Scientist: The target is a replication protein from an unclassified Sporosarcina, possibly just one domain of it, and the binder is an antibody Fv.

Target sequence: MSILEKEPLQFDRALAAKIGFNESIVLQQLHALLLDSEDMEGQQWVCKSYNAWRVQFPFWSVDTIKRTIKKLEKAGYIHSKRVGQKEKWYSVNYETCTTEAITLLPVYSDEKN

Starting antibody: VH: EVQLVQSGAEVKKPGESLRISCKGSGYNFAIYAIEWVRQMPGKGLEWMGDILLYSGNANYSPSFQGHVTISADKSISTAYLQWSSLKASDTAMYYCARDDFSQPTFLHYWGQGTLVTVSS VL: DIVMTQTPLSLPVTPGEPASISCKSSQSLDDDDDGDDELTWYLQKPGQSPQLLIYWVSKRDSGVPDRFSGSGSGTDFTLKISRVEAEDVGVYYCQNYDEDSNTFGQGTKLEIK

Backbone model:
């Protein structure tokens, strides 16, 4: 018998109350992913399709992920840039986070994949 | 400055193979997608597909899926469009293009085009 | 696949007069995104590669004269030239480009009569 266990996703109650539960989960996960990411034009970026996001969040539909990401982008907490038809580059807007007194949780290495 | 330089014009017969190229310079080639656009003689623009070097993923328009192969070699900043067996209906101008990272989702940079003529 | 239908296909214009080009999509380009429709206009001058004119329906690219304007929403989009000049001749294309669709209109050939 094989047991595969993953560390639970973290969420910050204060952040969730401020920006929404789904949004807090995605923003925190993007922050974690940026620690091992590409530097482009002086910022850190990760590349993902929506289906790759579903690997991170298997309990959501693609439509839920799209709406969550678009809400974060519209509020100015993340940047995204389409590259090709299916993929986008994503980054956290740390300036807005600082301006709105948002503090992201530290990243634990066991969950960064 | 950003440049996309395509390989030269080709005259081919039906059934022959062909690979044309698009070489990028003046930017980090690996982090952008290269888009391929066909323009048949006297006709409009048709998006064929793209490739992102970072992921190695190619995507195709349904009209072109299975008819062409899009690939790249990031070590020489070059994308390719390839046919295993050309048809006369492949006679067209082929453009490569790239978005502008600061203003994505549109094709700001275009190669000069590669004319492919396929005739008996 | 979204079909983009342009009218007219041929547009002879007297220099100095206005021109208007319609682009209609087979499906609404509106969704729950940030409200910017992904509708782009290009000009292909004779013997040249296409060049970007307008993106996100109405935003002019750098260096594009302000006599060019774009408008529309949903399924109906319009490119207008307030005063046509000789340098404006060529074929105009609309494009919809998103994760599920990348299609051009048939083109509108603008000519000086």
């Amino acid at each position: 018998m094989s047991i595969l266990e993953k560390e639970p996703l973290q969420f910050d109650r204060a952040l969730a109350a401020k920006i929404g539960f789904n949004e807090s989960i995605v923003l925190q996960q993007l922050h974690a992913l940026l620690l091992d990411s590409e530097d482009m034009e002086g910022q850190q970026w990760v590349c993902k399709s929506y289906n790759a996001w579903r690997v991170q969040f298997p309990f959501w539909s693609v439509d839920t992920i799209k709406r969550t990401i678009k809400k974060l982008e519209k509020a100015g907490y993340i940047h995204s840039k389409r590259v090709g038809q299916k993929e986008k580059w994503y980054s956290v807007n740390y300036e807005t986070c600082t301006t709105e007194a948002i503090t992201l949780l530290p990243v634990y290495s066991d969950e960064k994949n | 400055e950003v440049q996309l330089v395509q390989s030269g014009a080709e005259v081919k017969k039906p059934g022959e193979s062909l690979r044309i190229s698009c070489k990028g310079s003046g930017y980090n080639f690996a982090i952008y997608a290269i888009e391929w656009v066909r323009q048949m003689p006297g006709k409009g623009l048709e998006w064929m597909g793209d490739i992102l070097l970072y992921s190695g993923n190619a995507n195709y328009s349904p009209s072109f899926q299975g008819h062409v192969t899009i690939s790249a070699d990031k070590s020489i900043s070059t994308a390719y469009l390839q046919w295993s067996s050309l048809k006369a209906s492949d006679t067209a101008m082929y453009y490569c293009a790239r978005d502008d990272f600061s203003q994505p989702t549109f094709l700001h940079y275009w190669g000069q085009g590669t004319l492919v003529t396929v005739s008996s | 696949d979204i079909v983009m239908t342009q009218t007219p296909l041929s547009l002879p214009v007297t220099p100095g007069e206005p021109a208007s080009i319609s682009c209609k999509s087979s499906q609404s380009l509106d969704d729950d995104d940030d409200g910017d429709d992904e509708l782009t206009w290009y000009l292909q001058k004779p013997g040249q590669s296409p060049q970007l004119l307008i993106y996100w329906v109405s935003k002019r690219d750098s260096g594009v004269p302000d006599r060019f304007s774009g408008s529309g929403s949903g399924t109906d989009f319009t490119l207008k030239i307030s005063r046509v000049e000789a340098e404006d001749v060529g074929v105009y294309y609309c494009q919809n480009y998103d994760e599920d669709s990348n299609t051009f209109g048939q083109g509108t050939k603008l000519e000086i009569k």

Where is the site?

Colleague: Mostly on strands, including E38, M40, W45, C47, K81 to G84, E87 and W89, plus loop residues Q85 and K86 and helical Y50, K66 and K70. Target residues have no prefix, H: and L: mark the heavy and light chains, and numbering is sequential along each chain. All structures and binding effects here are predictions from modelled interfaces, not measurements. Each trial is compared with the reference, the best design so far.

Scientist: What does the substitution L:E99->L do to the starting design?

Colleague: It is predicted to be severely damaging. In CDR-L3, the glutamate forms a salt bridge with K66, rests against Y50 and makes a backbone hydrogen bond to K86. With leucine, no reliable binding pose emerges. Leucine cannot pair with lysine, which suggests that the negative charge helps anchor this loop.

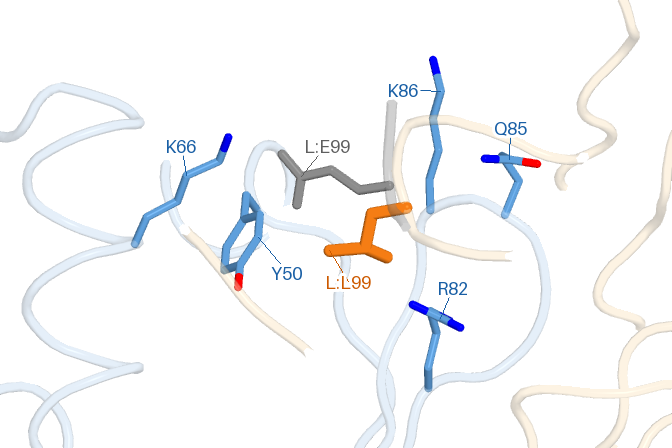
L:E99->L near Y50, K66 and K86, with the old side chain gray, the new one orange and target residues blue. Here and below, any dashes link polar atoms that lie close in one sampled model; the description keeps to bonds found in a majority of the models.

Scientist: What about H:F101->Q / H:T105->W / L:E38->W?

Colleague: Predicted binding is far weaker, and the pose is uncertain. In CDR-H3, H:F101 lies against M40, E41, W45, K81 and W89, and H:T105 against R82, which also pairs with L:E38 in CDR-L1. Losing the ring, losing the charge or fitting in two bulky tryptophans could each be responsible.

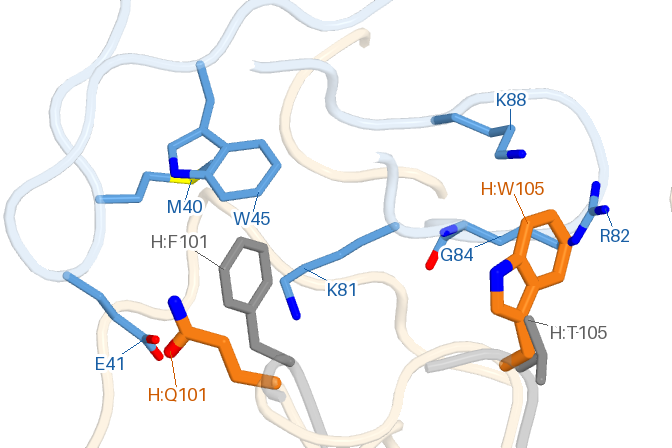
H:F101->Q / H:T105->W superimposed on the reference pose, near M40, W45, K81 and R82.

Scientist: And H:I31->F / H:S55->T?

Colleague: The calculation favors this pair, and it becomes the reference. In CDR-H1, phenylalanine keeps isoleucine's contacts with M40 and W89, including the backbone hydrogen bond to W89, and also reaches E38. In CDR-H2, threonine gives up serine's hydrogen bond to E87, while L:D33 eases away from K70. The broader ring plausibly supplies the gain, though it isn't tested alone.

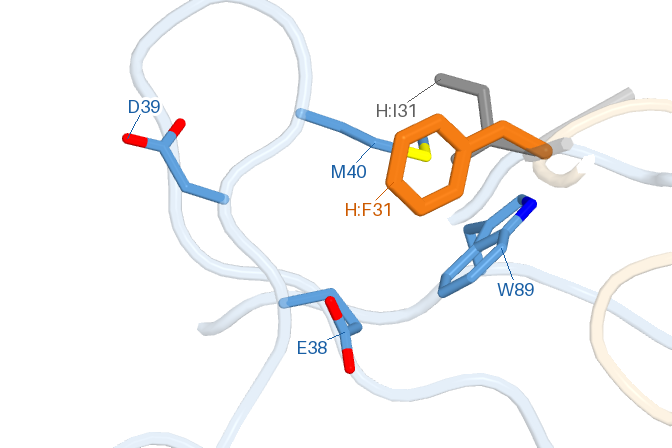
H:I31->F beside E38, D39, M40 and W89.

Scientist: How does H:Y54->R fare?

Colleague: It is predicted to be tolerated, with no clear gain, so the reference stays. Like tyrosine, arginine lies along E38, C47 and W89, so its long side chain may substitute for the ring. Tyrosine's hydrogen bond to E38 goes, as does that of H:N57 to E87, but H:N59 gains one to Q85.

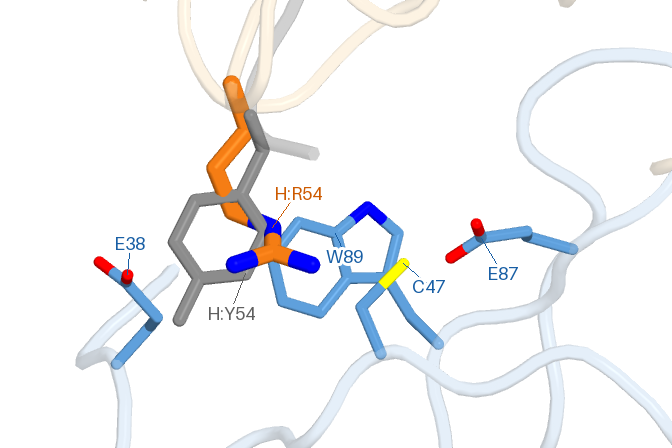
H:Y54->R among E38, C47, E87 and W89.

Scientist: What happens with H:L52->Y?

Colleague: The modelled interaction gets weaker. This CDR-H2 leucine sits against V83 and E87. Tyrosine keeps V83 but leaves E87 for C47 and W89, the very contacts that H:Y54 now loses. H:F101 also loses its backbone hydrogen bond to K81. The ring seems to displace a neighbor, and a new salt bridge from L:D100 to K66 doesn't compensate.

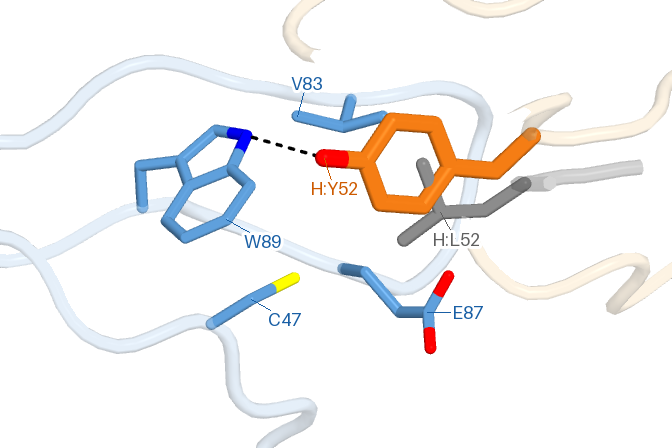
H:L52->Y near C47, V83, E87 and W89.

Scientist: And H:F31->L / L:D100->N?

Colleague: That variant is predicted to bind more weakly. Leucine holds M40 and W89 but no longer reaches E38. In CDR-L3, neutral asparagine only grazes Q85 and K86, where aspartate has a salt bridge with K86. Either loss could matter.

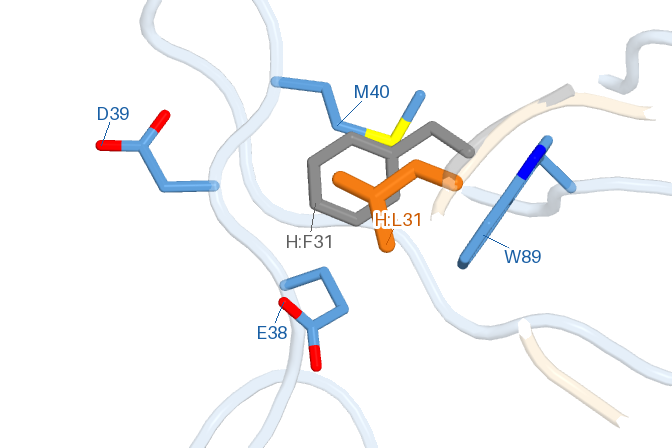
H:F31->L beside E38, M40 and W89.

Scientist: What comes of L:Y97->G / L:E99->L / L:S101->E, all in CDR-L3?

Colleague: The calculation strongly disfavors them and finds no dependable pose. Glycine removes a ring that touches R82, G84 and Q85 and hydrogen-bonds to the G84 backbone, while L:S101 only brushes Q85. Since L:E99->L is so damaging by itself, we learn little about the other two.

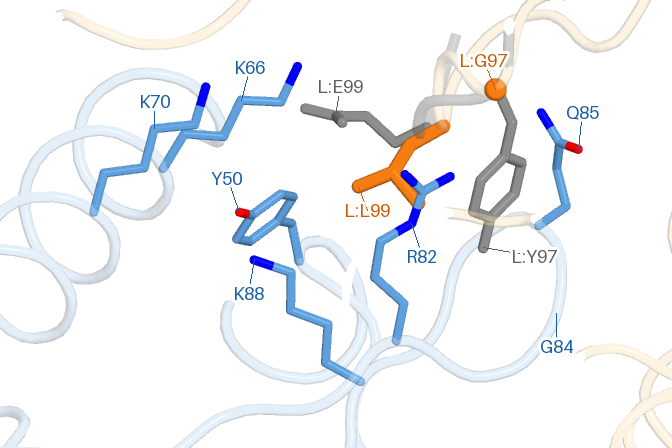
L:E99->L / L:Y97->G near Y50, K66, R82, G84 and Q85.

Scientist: How about L:D33->Q / L:Y97->D?

Colleague: Predicted binding is about unchanged, and the reference stands. Aspartate at L:97 trades the ring's contacts for a salt bridge and a backbone hydrogen bond with R82, perhaps an even exchange. In CDR-L1, position L:33 merely shifts from faint contact with K70 and R82 to faint contact with K74.

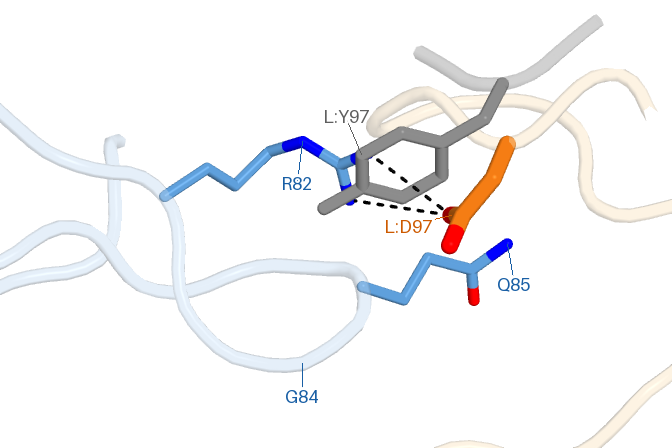
L:Y97->D beside R82, G84 and Q85.

Scientist: And H:T55->K / H:N57->K / L:E99->W?

Colleague: Together they are predicted to be damaging. H:K55 gains a salt bridge with E87 and a hydrogen bond to the C47 backbone, but H:K57 loses asparagine's bond to E87. Tryptophan covers Y50 and K86 while giving up the K66 salt bridge. Despite further new light-chain bonds to R82 and Q85, the losses apparently weigh more.

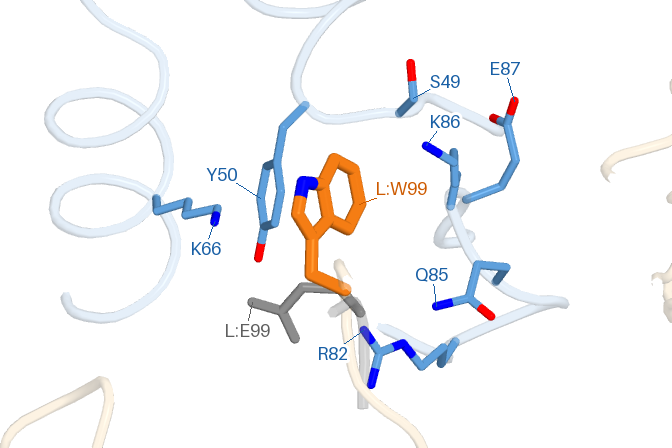
L:E99->W near Y50, K66, Q85 and K86.

Scientist: What is the prediction for H:Y32->S / H:A33->R / L:E99->R?

Colleague: Much weaker binding, with no trustworthy pose. In CDR-H1, H:Y32 only skims E41 and V83, but little H:A33 sits against V83, where arginine may not fit. The other arginine puts a positive charge where glutamate pairs with K66. Crowding and repulsion are both plausible causes.

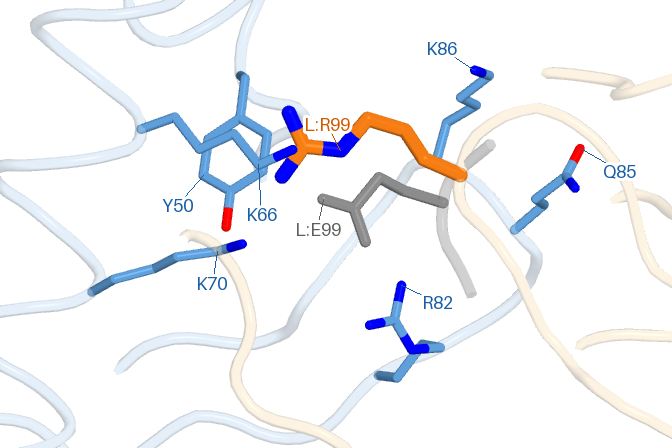
L:E99->R superimposed on the reference pose, near Y50, K66, K70 and K86.

Scientist: What does L:Y97->F do alone?

Colleague: It is predicted to be tolerated, without displacing the reference. With the hydroxyl gone, the hydrogen bond to G84 disappears, and the ring rests only on Q85. H:N59 gains contact with Q85, and H:F101 loses its backbone bond to K81. The hydroxyl appears dispensable.

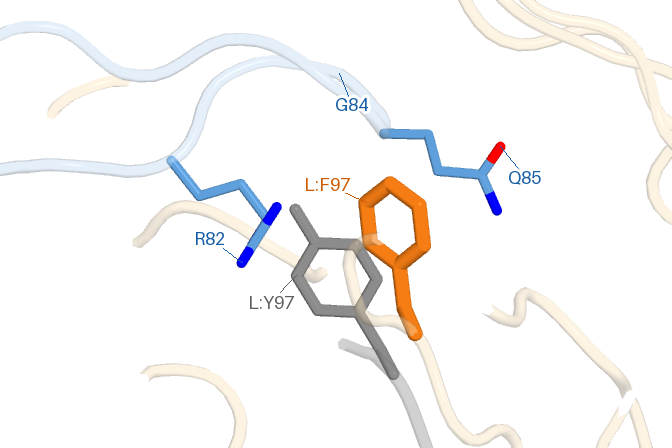
L:Y97->F beside R82, G84 and Q85.

Scientist: And L:Y97->R / L:S101->T?

Colleague: The modelled interaction stays about as strong, so the reference holds. Arginine loses the ring's packing but keeps a hydrogen bond to the G84 backbone. L:T101, L:E99 and L:N102 gain hydrogen bonds to Q85, while H:N57 loses its bond to E87. L:97 seems to accept quite different chemistries as its neighbors adjust.

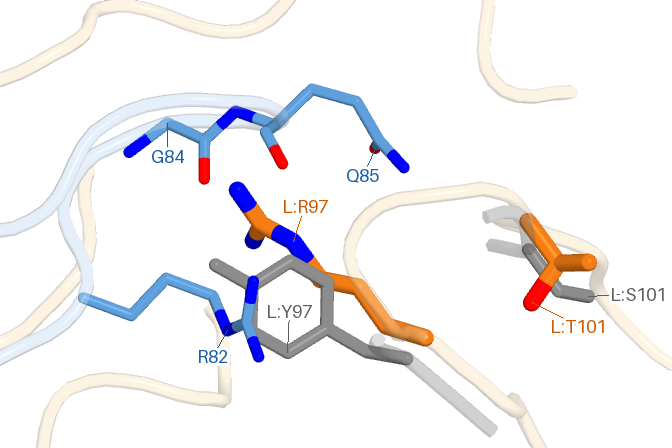
L:Y97->R / L:S101->T near R82, G84 and Q85.

Scientist: What about H:L52->N?

Colleague: It is predicted to bind far more tightly and becomes the reference. Leucine only leans on V83 and E87, whereas asparagine donates a hydrogen bond to E87. H:T55 now also touches and hydrogen-bonds to that glutamate. A compact amide probably satisfies the carboxylate as leucine cannot, without the crowding seen with tyrosine.

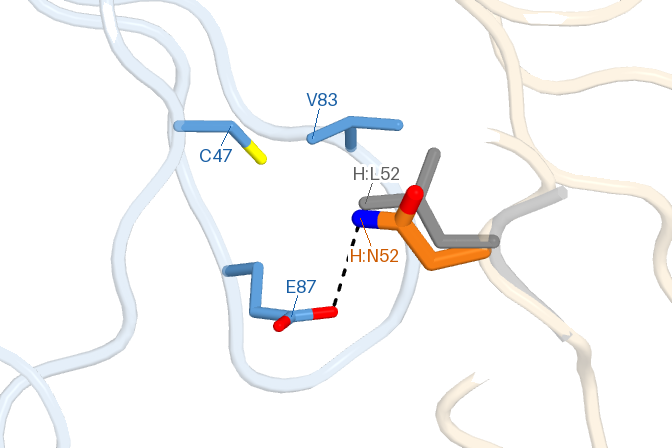
H:L52->N beside C47, V83 and E87.

Scientist: How does H:F31->L / H:Y32->S / H:N57->G compare?

Colleague: Predicted binding is far weaker. Leucine loses side-chain contact with E38 and W89, and serine, like tyrosine, scarcely meets V83. Glycine removes the H:N57 hydrogen bond to E87, and H:N52 and H:T55 lose contacts there too. That hints that the three support one another, although the CDR-H1 changes may share the cost.

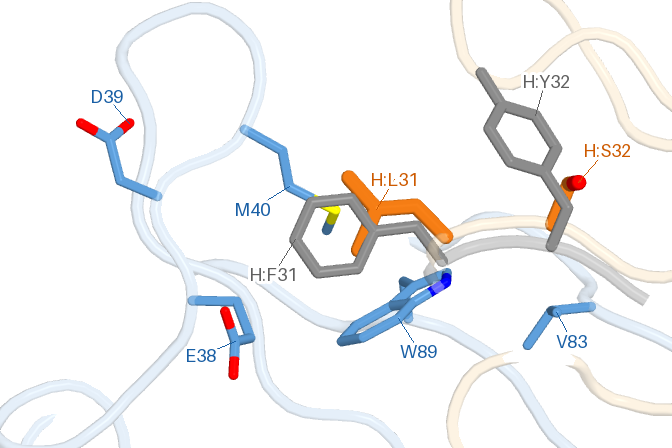
H:F31->L / H:Y32->S near E38, M40, V83 and W89.

Scientist: And H:A30->R / H:T55->S / H:D100->E?

Colleague: This set is predicted to be advantageous and is carried forward as the reference. In CDR-H1, arginine forms a salt bridge with E38, where alanine has no lasting contact. Serine keeps the hydrogen bond to E87, and H:E100 in CDR-H3 just reaches R82. H:F31 adds contact with D39, H:N52 with V83, and H:S102 bonds to R82 backbone to backbone. The salt bridge is an appealing explanation, but it isn't isolated.

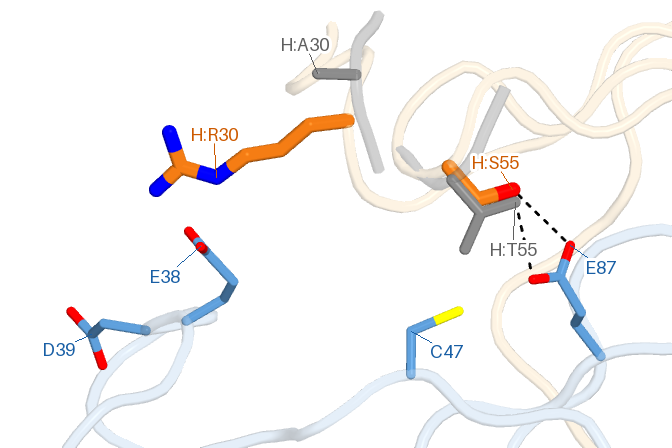
H:T55->S / H:A30->R near E38, D39, C47 and E87.

Scientist: What happens with H:N52->L / H:L53->P / H:E100->D?

Colleague: The calculation disfavors it. Leucine retains V83 but loses the hydrogen bond to E87, consistent with the earlier comparison at H:52. Neither H:P53 nor H:D100 steadily touches the target, though proline could reshape its loop. Backbone bonds from H:D99 to G84 and H:S102 to R82 also vanish, and gains at E41 evidently fall short.

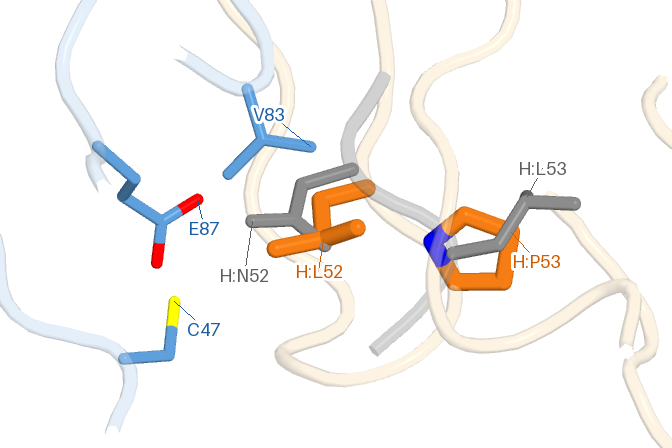
H:N52->L / H:L53->P near C47, V83 and E87.

Scientist: And H:D50->N / H:F101->K?

Colleague: The modelled interaction gets much weaker. In CDR-H2, asparagine stays against G84 but loses aspartate's hydrogen bond to the Q85 backbone. Lysine finds a salt bridge with E41 but abandons the ring's contacts with M40, W45, K81 and W89. One charge pair is probably poor compensation for that largely nonpolar patch, though both substitutions may contribute.

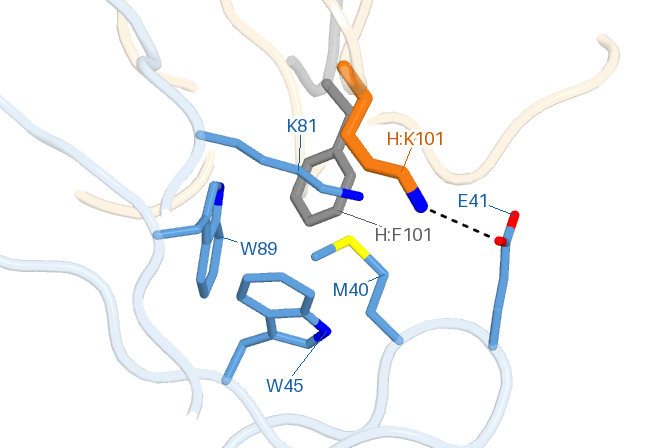
H:F101->K near M40, E41, W45, K81 and W89.

Scientist: Which design comes out best overall?

Colleague: The one carrying H:A30->R / H:I31->F / H:L52->N / H:D100->E, with H:55 back to serine and the light chain unchanged. It is predicted to bind far more tightly than the start, and its modelled interface is confident.

Its sequence: VH: EVQLVQSGAEVKKPGESLRISCKGSGYNFRFYAIEWVRQMPGKGLEWMGDINLYSGNANYSPSFQGHVTISADKSISTAYLQWSSLKASDTAMYYCARDEFSQPTFLHYWGQGTLVTVSS VL: DIVMTQTPLSLPVTPGEPASISCKSSQSLDDDDDGDDELTWYLQKPGQSPQLLIYWVSKRDSGVPDRFSGSGSGTDFTLKISRVEAEDVGVYYCQNYDEDSNTFGQGTKLEIK

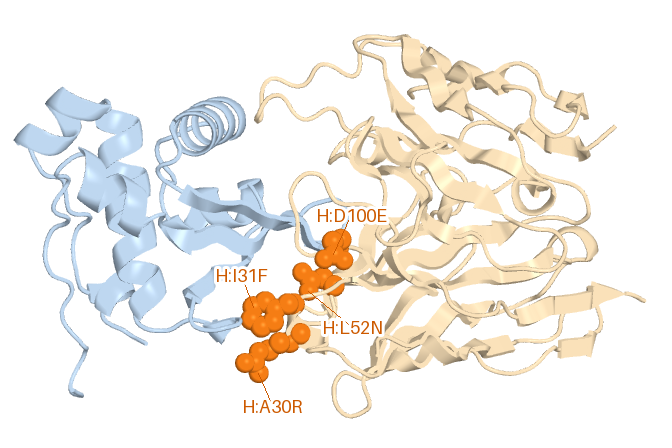
The whole final complex, with the target pale blue, the binder pale orange and side chains that differ from the start as orange spheres.

Scientist: So what does this target want from a binder?

Colleague: The predictions favor compact hydrogen-bond donors around E87, most clearly asparagine at H:52, supported by H:S55 and H:N57. They also favor an acidic residue at L:99 facing K66. Evidence from combined substitutions supports aromatic rings at H:31 and H:101 over M40, W45 and W89, arginine at H:30 beside E38, and keeping H:D50 against the Q85 backbone. H:54 and L:97 have more latitude.

The predictions argue against a bulky ring or leucine at H:52 and against removing the L:99 charge. Less certainly, they argue against enlarging H:A33, stripping the H:N57 side chain, or replacing H:F101 with a polar residue.